# Mutating an antibody Fv against Alba

The target is the DNA/RNA-binding protein Alba from Thermoplasma volcanium.

Target sequence: MAEENIIFVGKKPTMNYVLAVVTQFNNNANKIIIKARGKTISKAVDVAEITRHKFIPDAKYEEIRLDTETLQGERGSSNVSSIEITLSR

Starting Fv, numbered sequentially along each chain: VH: QVQLVQSGAEVKKPGASVKVSCKAFGYTSLFYLIHWVRQAPGQGLEWVGWILFNGGLTRYAQKFQGRVTMTRDTSISTAYMELSRLRSDDTAVYYCARAPIESQDTMNSWGQGTMVTVSS VL: DIQMTQSPSSVSASVGDRVTIACQASQYISNELNWYQQRPGKAPQLLIYKASSLQSGVPSRFSGSGSGTDFTLTINSLQPEDFATYYCQQGKDYPLTFGGGTKLEIK

Folding the sequences together gives this model.
Amino acid sequence: MAEENIIFVGKKPTMNYVLAVVTQFNNNANKIIIKARGKTISKAVDVAEITRHKFIPDAKYEEIRLDTETLQGERGSSNVSSIEITLSR
Amino acid sequence: QVQLVQSGAEVKKPGASVKVSCKAFGYTSLFYLIHWVRQAPGQGLEWVGWILFNGGLTRYAQKFQGRVTMTRDTSISTAYMELSRLRSDDTAVYYCARAPIESQDTMNSWGQGTMVTVSS
Amino acid sequence: DIQMTQSPSSVSASVGDRVTIACQASQYISNELNWYQQRPGKAPQLLIYKASSLQSGVPSRFSGSGSGTDFTLTINSLQPEDFATYYCQQGKDYPLTFGGGTKLEIK
Repeated sequence: MAEENIIFVGKKPTMNYVLAVVTQFNNNANKIIIKARGKTISKAVDVAEITRHKFIPDAKYEEIRLDTETLQGERGSSNVSSIEITLSR
Repeated sequence: QVQLVQSGAEVKKPGASVKVSCKAFGYTSLFYLIHWVRQAPGQGLEWVGWILFNGGLTRYAQKFQGRVTMTRDTSISTAYMELSRLRSDDTAVYYCARAPIESQDTMNSWGQGTMVTVSS
Repeated sequence: DIQMTQSPSSVSASVGDRVTIACQASQYISNELNWYQQRPGKAPQLLIYKASSLQSGVPSRFSGSGSGTDFTLTINSLQPEDFATYYCQQGKDYPLTFGGGTKLEIK
């Protein structure tokens, strides 16, 4: 029974996240979830595309979820866009 | 900086296999690819494939799929390319070349080449 | 497969000349183009990556330009050590492919 592996995309270079995803597939993961919020959403798309195109060509987009998340901060709540990109092979 | 040293020339008969080694010196990371590129006498360059040194993931040109196997040994910083069922048109100099993972298809350091001659 | 077409196949030039070598991709490759120099009997060496970025240690007389399908390598003020064969290579799609080469000879 394969468990889902989740990669949260933050401020590190894009290829750090690509390598993390590739490493999970090399360790026999069947499904990887790439998550990002706000300005790192474009980086998450880059991570998914580089992984599929260059490293794991048989990986497929199983699901892409777009949503709004509410973040609590010092000046009250704010809304931010989020993405979850599910790759499977 | 990074130096790639390849194994010596090989003479093989059709139908045989050859295994070329490529040892890396002076690198600072395991996150790189070793590409293999060949050049027939008097001809241009032809990409064979690559191996990701960390983890051993490989990608081969379709032309070589089924005849080429790339491996590596991280303990001695060495990559290998084995080509089987050799034929005369496999005669070429075989180069290994390093690409950092950040620029995975840019071969920024090359070995000296290994001549493989296939003749009866 | 992306075919890479280089022109000219050979060029004769004198020390001090400006030489331009063209490379055309059979389909869009953005800026994913590299240039290599191969001196006789030696391995190729990277000159330019991502169409226009100069590799460390490469003299500034080398420059690259272009995007999409049409690319050029320019050598300003040709030096004796520049007489070699030059290859372009696309890094957009697999298999990676090289141009047929341009041999630069002393006039």

All structures and outcomes here are computed predictions, and none has been measured in an experiment.

## Heavy Q104→D + light K92→N + light D93→Y

This mutant is predicted to bind far worse than the starting Fv, which remains the baseline. Originally, heavy Q104 rests on target F55, the light K92 backbone hydrogen-bonds to target H53 and K54, and light D93 bonds to that same H53. The mutant cannot be placed reliably on Alba, so its contacts are unknown and no single mutation can be blamed.

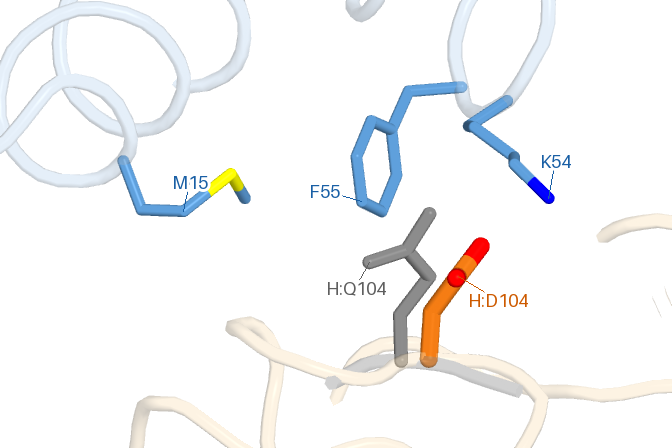
Heavy Q104→D, with the old side chain in gray, the new one in orange and target M15, K54 and F55 in blue. The close-ups each come from a single predicted structure, whose polar contacts are dashed; the text follows the consensus of the predictions, so the two can differ.

## Heavy I101→F

The predicted effect is positive, and this mutant becomes the baseline. In CDR-H3, isoleucine touches target M15 and F55. Phenylalanine keeps both and also reaches target V18 and L19, suggesting that its larger ring covers this hydrophobic helical surface more fully.

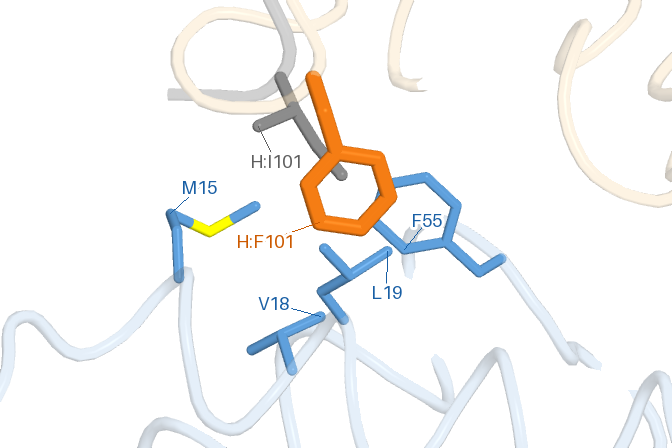
Heavy I101→F with target M15, V18, L19 and F55.

## Heavy N54→Y + heavy E102→M

The pair underperforms the baseline in silico and is dropped. Heavy N54 only grazes target T23 and N26, whereas tyrosine settles against T23. Methionine firms up the faint contact of heavy E102 with target M15, and light D93 gains packing against target H53. These added contacts do not explain the decline.

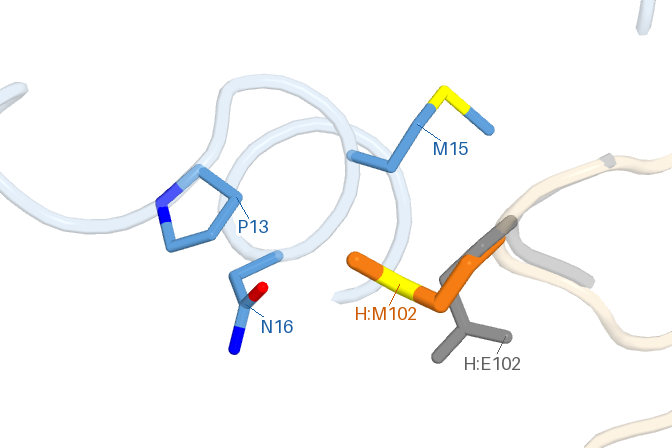
Heavy E102→M with target P13, M15 and N16.

## Heavy L52→M + heavy R59→Q + light D93→Y

This combination is computed to be unfavorable, so the baseline stands. Heavy M52 makes fuller contact with target V22 than leucine does. Heavy Q59 still touches target P57 but lacks arginine's hydrogen bonds to the target backbone at H53 and K54, and light Y93 gives up the bond to target H53.

Target K54 also trades its salt bridge with heavy D105 for one with light E32, and its backbone bonds to light Y94. The new polar contacts probably do not repay the lost ones.

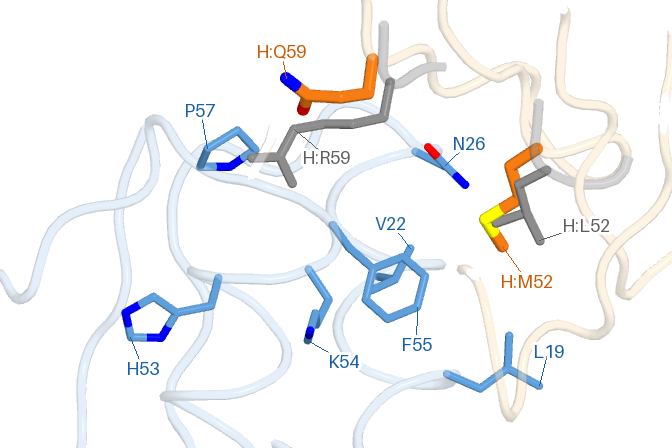
Heavy R59→Q + heavy L52→M with target V22, N26, H53, K54 and P57.

## Heavy L57→Y + heavy Q104→W

The mutant is predicted to bind worse and is set aside. Heavy Y57 keeps leucine's contacts with target F55 and I56, while heavy W104 keeps target F55 and adds K54. However, heavy R59 loses its bonds to the target backbone, and target K54 again switches from heavy D105 to light E32. The bulkier rings may disturb this polar network.

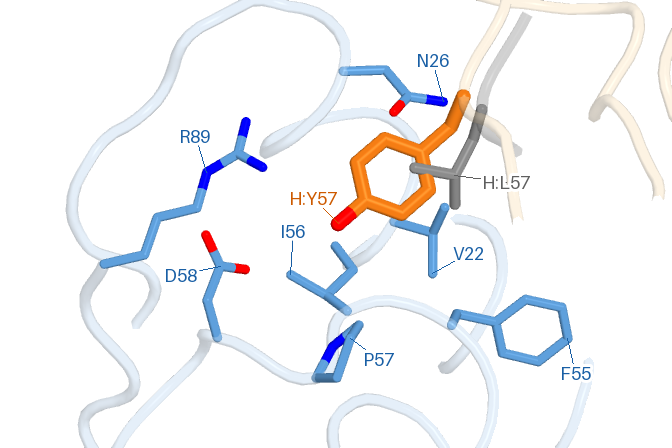
Heavy L57→Y with target V22, N26, F55 and I56.

## Heavy F31→K + heavy N54→A + heavy F101→L

The predicted effect is neutral, leaving the baseline unchanged. Heavy K31 lies against target L19 as phenylalanine does, and heavy A54 joins it there. Heavy L101 retains target M15, L19 and F55 but no longer reaches V18. Gains elsewhere, including heavy L52 against target F55, may offset that loss.

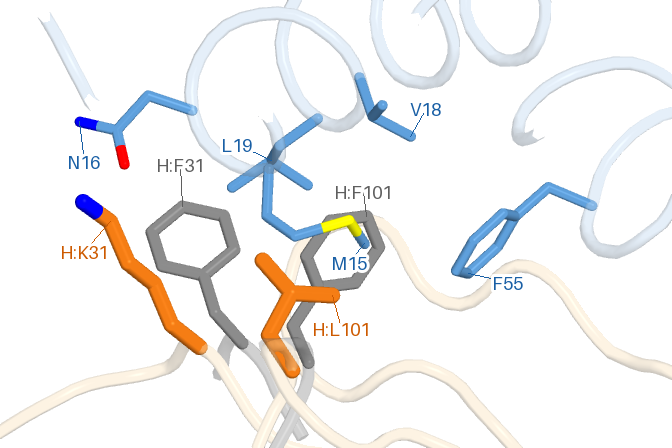
Heavy F101→L + heavy F31→K with target M15, N16, V18, L19 and F55.

## Heavy L30→D

This mutant matches the baseline in silico and is not adopted. Neither leucine nor aspartate makes a lasting contact with Alba, which probably explains why adding a charge here matters so little.

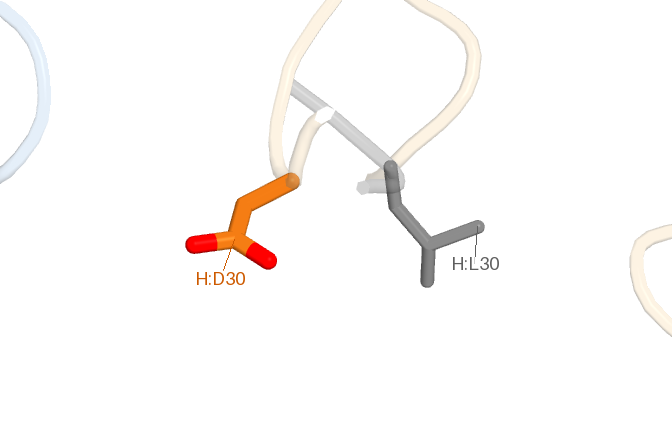
Heavy L30→D, with the old binder laid onto the new pose and no target residue close enough to draw.

## Heavy D105→Q

The mutation is computed to be unfavorable, so aspartate stays. Neutral glutamine cannot keep the salt bridge to target K54. Heavy R59 also loses its bonds to the target backbone, and heavy L57 leaves target I56. New contacts with target M15 and N26 apparently fail to compensate, suggesting that the charge pair helps hold this whole region in place.

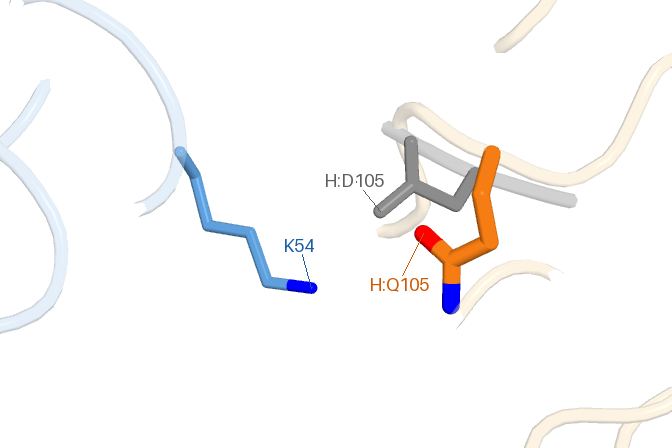
Heavy D105→Q with target K54.

## Heavy S29→D + heavy F53→M

Here the predicted effect is negative, and the baseline holds. Neither position engages Alba before or after, so the cause is probably indirect. Although heavy N54 gains hydrogen bonds to target T23 and N26, the heavy D105 salt bridge disappears, and heavy L57 and R59 lose their packing against target I56 and P57, respectively.

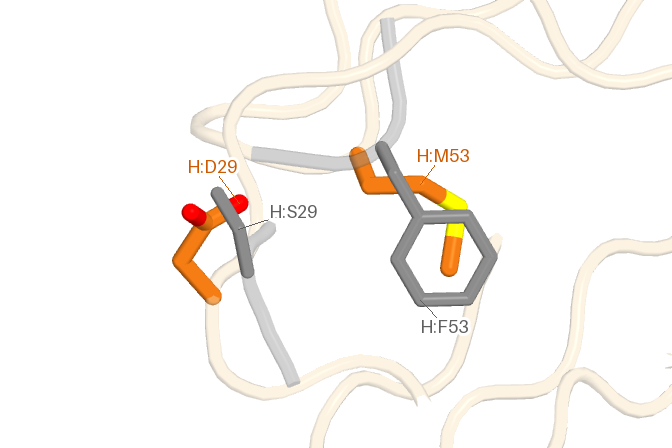
Heavy S29→D + heavy F53→M, with no target residue near enough to draw.

## Heavy N54→Q

The mutant is predicted to bind about as well as the baseline, which is retained. Asparagine skims target T23 and N26, and glutamine skims only N26. Lengthening the amide side chain seems to leave a marginal contact marginal.

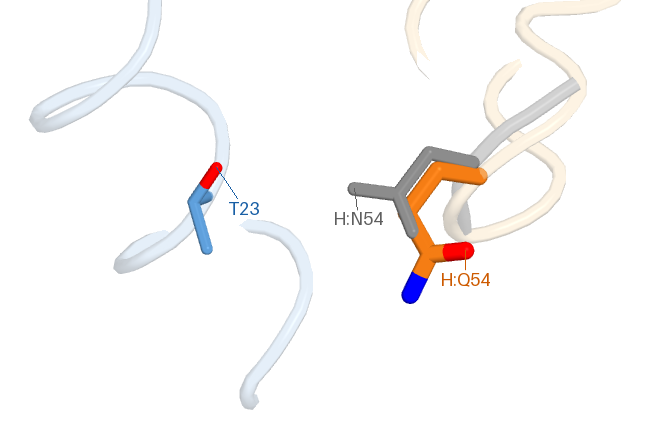
Heavy N54→Q with target T23.

## Heavy F31→R + heavy Q104→H

This pair outperforms the baseline in silico and replaces it. Heavy R31 preserves the contact with target L19, plausibly through its aliphatic stem. Heavy H104 keeps target F55 and adds K54, as tryptophan does, but here the surrounding polar bonds survive. The smaller ring may fit more easily, although neither mutation is tested alone.

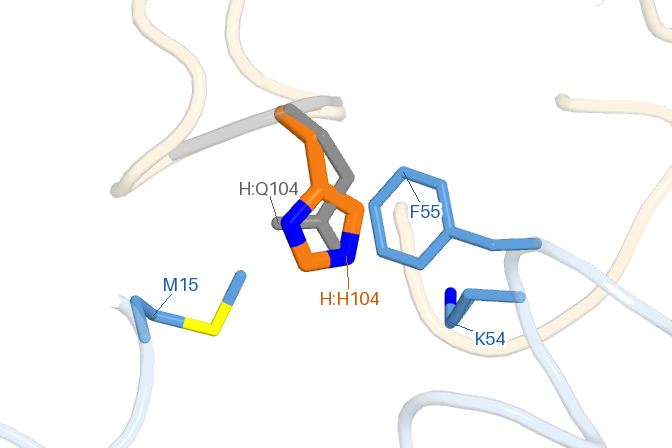
Heavy Q104→H with target M15, K54 and F55.

## Heavy L57→Q

Against the new baseline, the predicted effect is negative, and leucine stays. Glutamine exchanges packing against target F55 and I56 for a hydrogen bond to the F55 backbone. That bond appears to be worth less than nonpolar cover for these hydrophobic side chains.

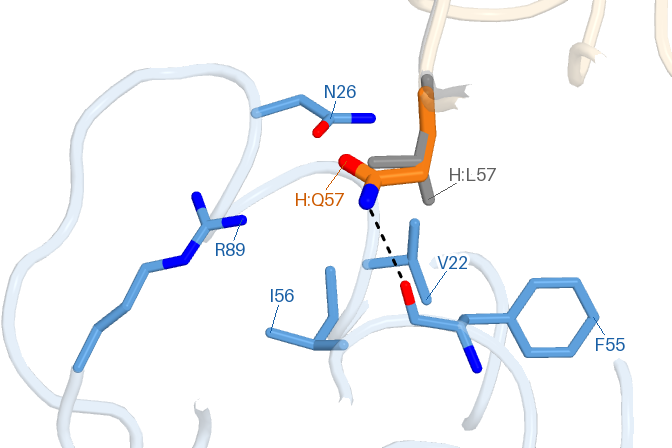
Heavy L57→Q with target V22, N26, F55, I56 and R89.

## Heavy N54→S + heavy L57→H

This mutant underperforms in silico and is discarded. Heavy S54, like asparagine, only brushes Alba. Heavy H57 lies against target N26 and hydrogen-bonds to it and to the target F55 backbone, but leucine's packing against F55 and I56 is gone. Heavy R59 also loses its bond to target H53. Again, polar gains seem not to cover the losses.

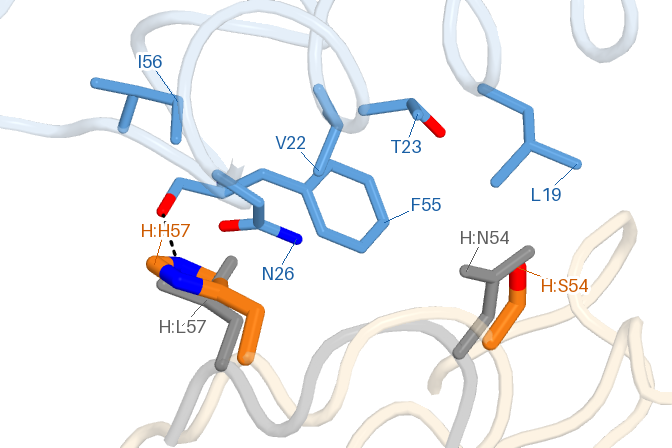
Heavy L57→H + heavy N54→S with target L19, T23, N26, F55 and I56.

## Heavy R31→Y + heavy L57→Y + heavy F101→K

The combination is computed to be strongly unfavorable and is not kept. In the baseline, these positions together cover target M15, V18, L19, F55 and I56. The mutant yields no dependable complex to compare. Burying a charged lysine at heavy 101 is a plausible cost, but the tyrosines may contribute too.

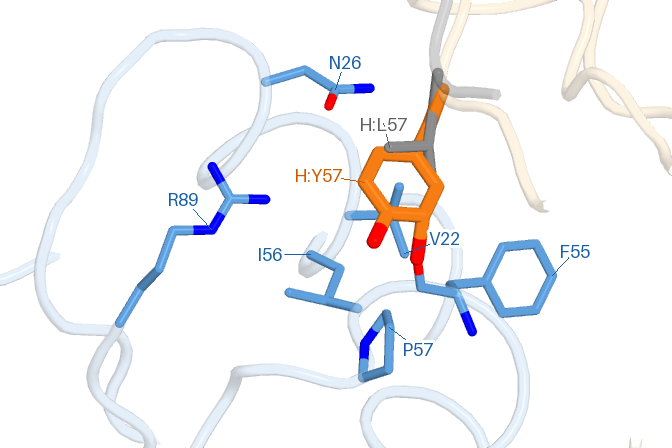
Heavy L57→Y with target V22, N26, F55, I56 and P57.

## Heavy G55→E + heavy L57→Y

The mutant is predicted to bind worse, so the baseline remains. Heavy E55 leans on target N26, which glycine hardly reaches. Heavy Y57 touches target V22, N26 and I56 and hydrogen-bonds to target R89 and the backbone of F25 and N26, but it leaves target F55. That loss, or the cost of shielding glutamate from water, may outweigh the additions.

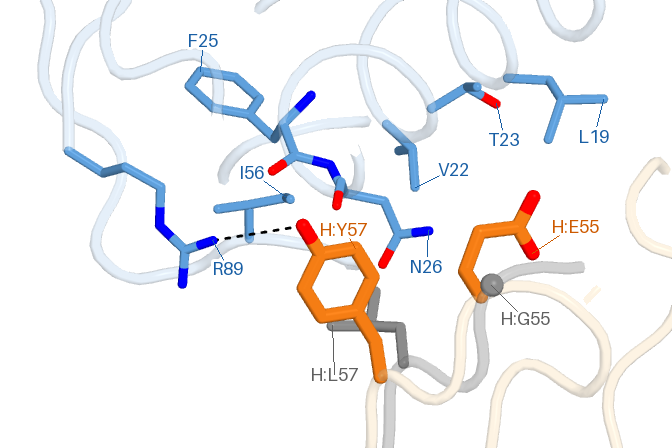
Heavy L57→Y + heavy G55→E with target V22, F25, N26, I56 and R89.

## Heavy L30→D on the current baseline

The predicted effect is again neutral, and the mutation is not carried forward. Heavy 30 stays clear of Alba with either side chain. Heavy R31 and E102 pick up contacts with target N16 and M15, respectively, without evident benefit.

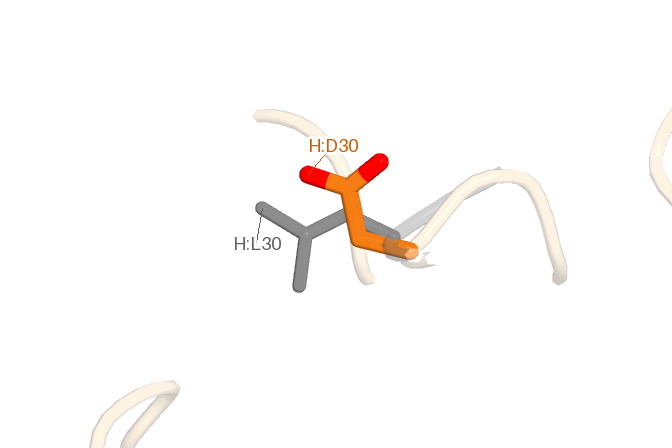
Heavy L30→D, with no target residue within drawing range.

## Light N31→D

This mutant performs on a par with the baseline in silico, so asparagine stays. The CDR-L1 position has no persistent target contact in either form, which likely accounts for its tolerance.

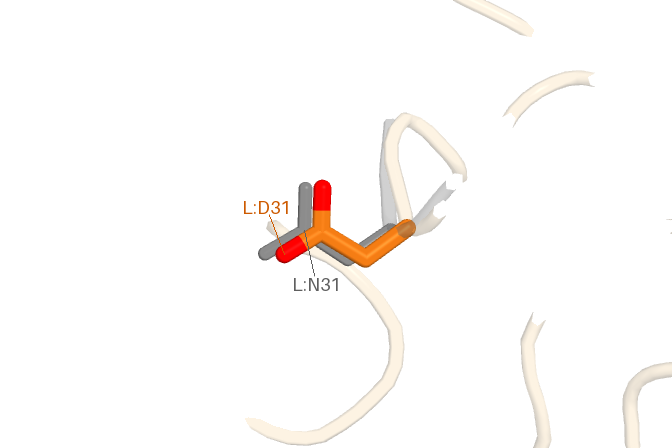
Light N31→D, with no target residue close enough to show.

## Heavy G55→N

The mutation is computed to be neutral and is left out. Where glycine only grazes target N26, asparagine rests against it and bonds to it through its own backbone. Heavy L57 meanwhile loses target I56, so gains and losses may cancel.

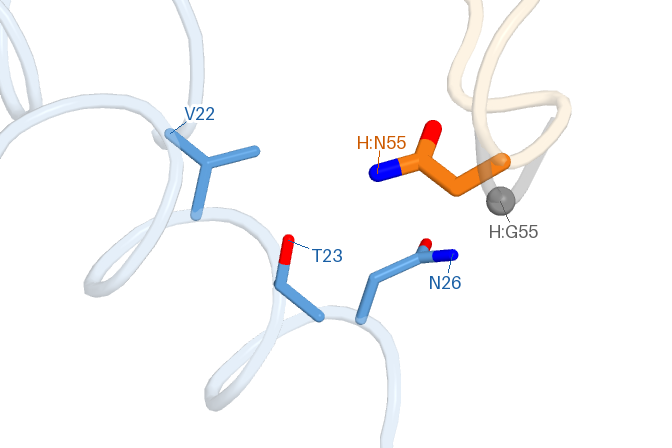
Heavy G55→N with target V22, T23 and N26.

## Heavy F53→M + heavy N54→L + heavy G55→L

This mutant is predicted to bind better and becomes the baseline. Heavy 53 remains off the interface, but its neighbors move from faint contact to real packing. Heavy L54 meets target L19, while heavy L55 spans target V22, T23 and N26 and bonds to N26 through its own backbone. The leucines probably extend hydrophobic cover along the helix, though the three mutations cannot be credited separately.

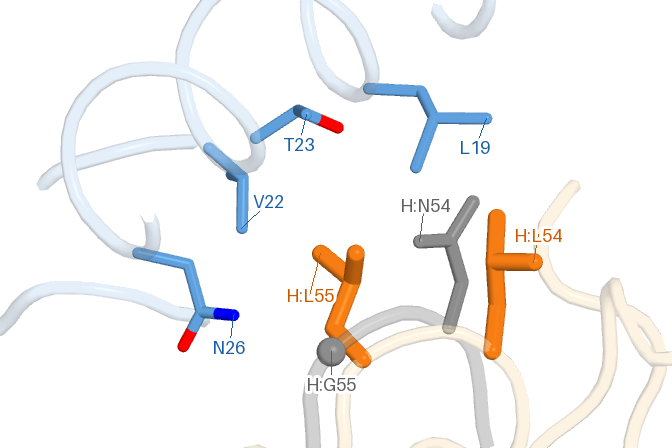
Heavy G55→L + heavy N54→L with target L19, V22, T23 and N26.

## The resulting Fv

The best design in the series carries F31→R + F53→M + N54→L + G55→L + I101→F + Q104→H, all in the heavy chain. It is predicted to bind far better than the starting Fv, and its interface is modelled with confidence.

Final sequence: VH: QVQLVQSGAEVKKPGASVKVSCKAFGYTSLRYLIHWVRQAPGQGLEWVGWILMLLGLTRYAQKFQGRVTMTRDTSISTAYMELSRLRSDDTAVYYCARAPFESHDTMNSWGQGTMVTVSS VL: DIQMTQSPSSVSASVGDRVTIACQASQYISNELNWYQQRPGKAPQLLIYKASSLQSGVPSRFSGSGSGTDFTLTINSLQPEDFATYYCQQGKDYPLTFGGGTKLEIK

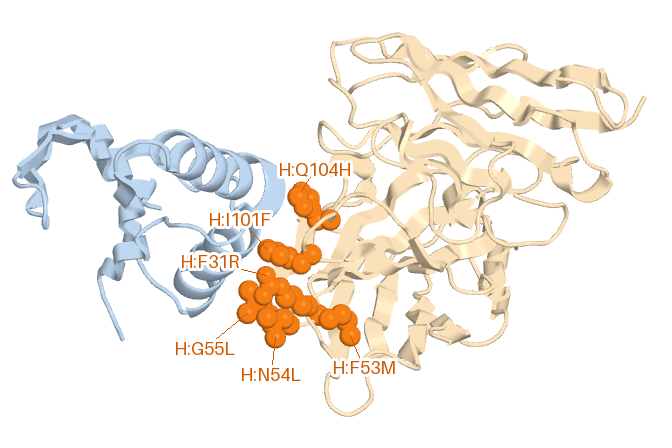
The whole final complex, with Alba in pale blue, the Fv in pale orange and side chains that differ from the start as orange spheres.

## What Alba wants from a binder

The predictions favor broad nonpolar cover of the target helix from M15 to T23, together with target F55 and I56. Phenylalanine at heavy 101 has the clearest support, since it improves on isoleucine by itself. Leucines at heavy 54, 55 and 57 and tryptophan at heavy 50 complete this surface. Heavy H104 and R31 are favored as a pair: in the final model, histidine meets target M15, K54 and F55, while arginine rests on target L19 and bonds to N16.

They also favor an intact polar network around target H53 and K54. This calls for an acidic side chain at heavy 105 and arginine at heavy 59, supported by the light G91 and K92 backbones, the light D93 hydrogen bond and packing from light Y94. Away from the interface, heavy 30 and light 31 accept aspartate without predicted gain.

The predictions argue against breaking the heavy D105 salt bridge or the heavy R59 hydrogen bonds, even indirectly, and against replacing heavy L57 with a polar side chain. Tyrosine at heavy 57, lysine at heavy 101 and aspartate or tryptophan at heavy 104 are also suspect, although each appears only in combination. Added contacts are most promising when the existing ones survive.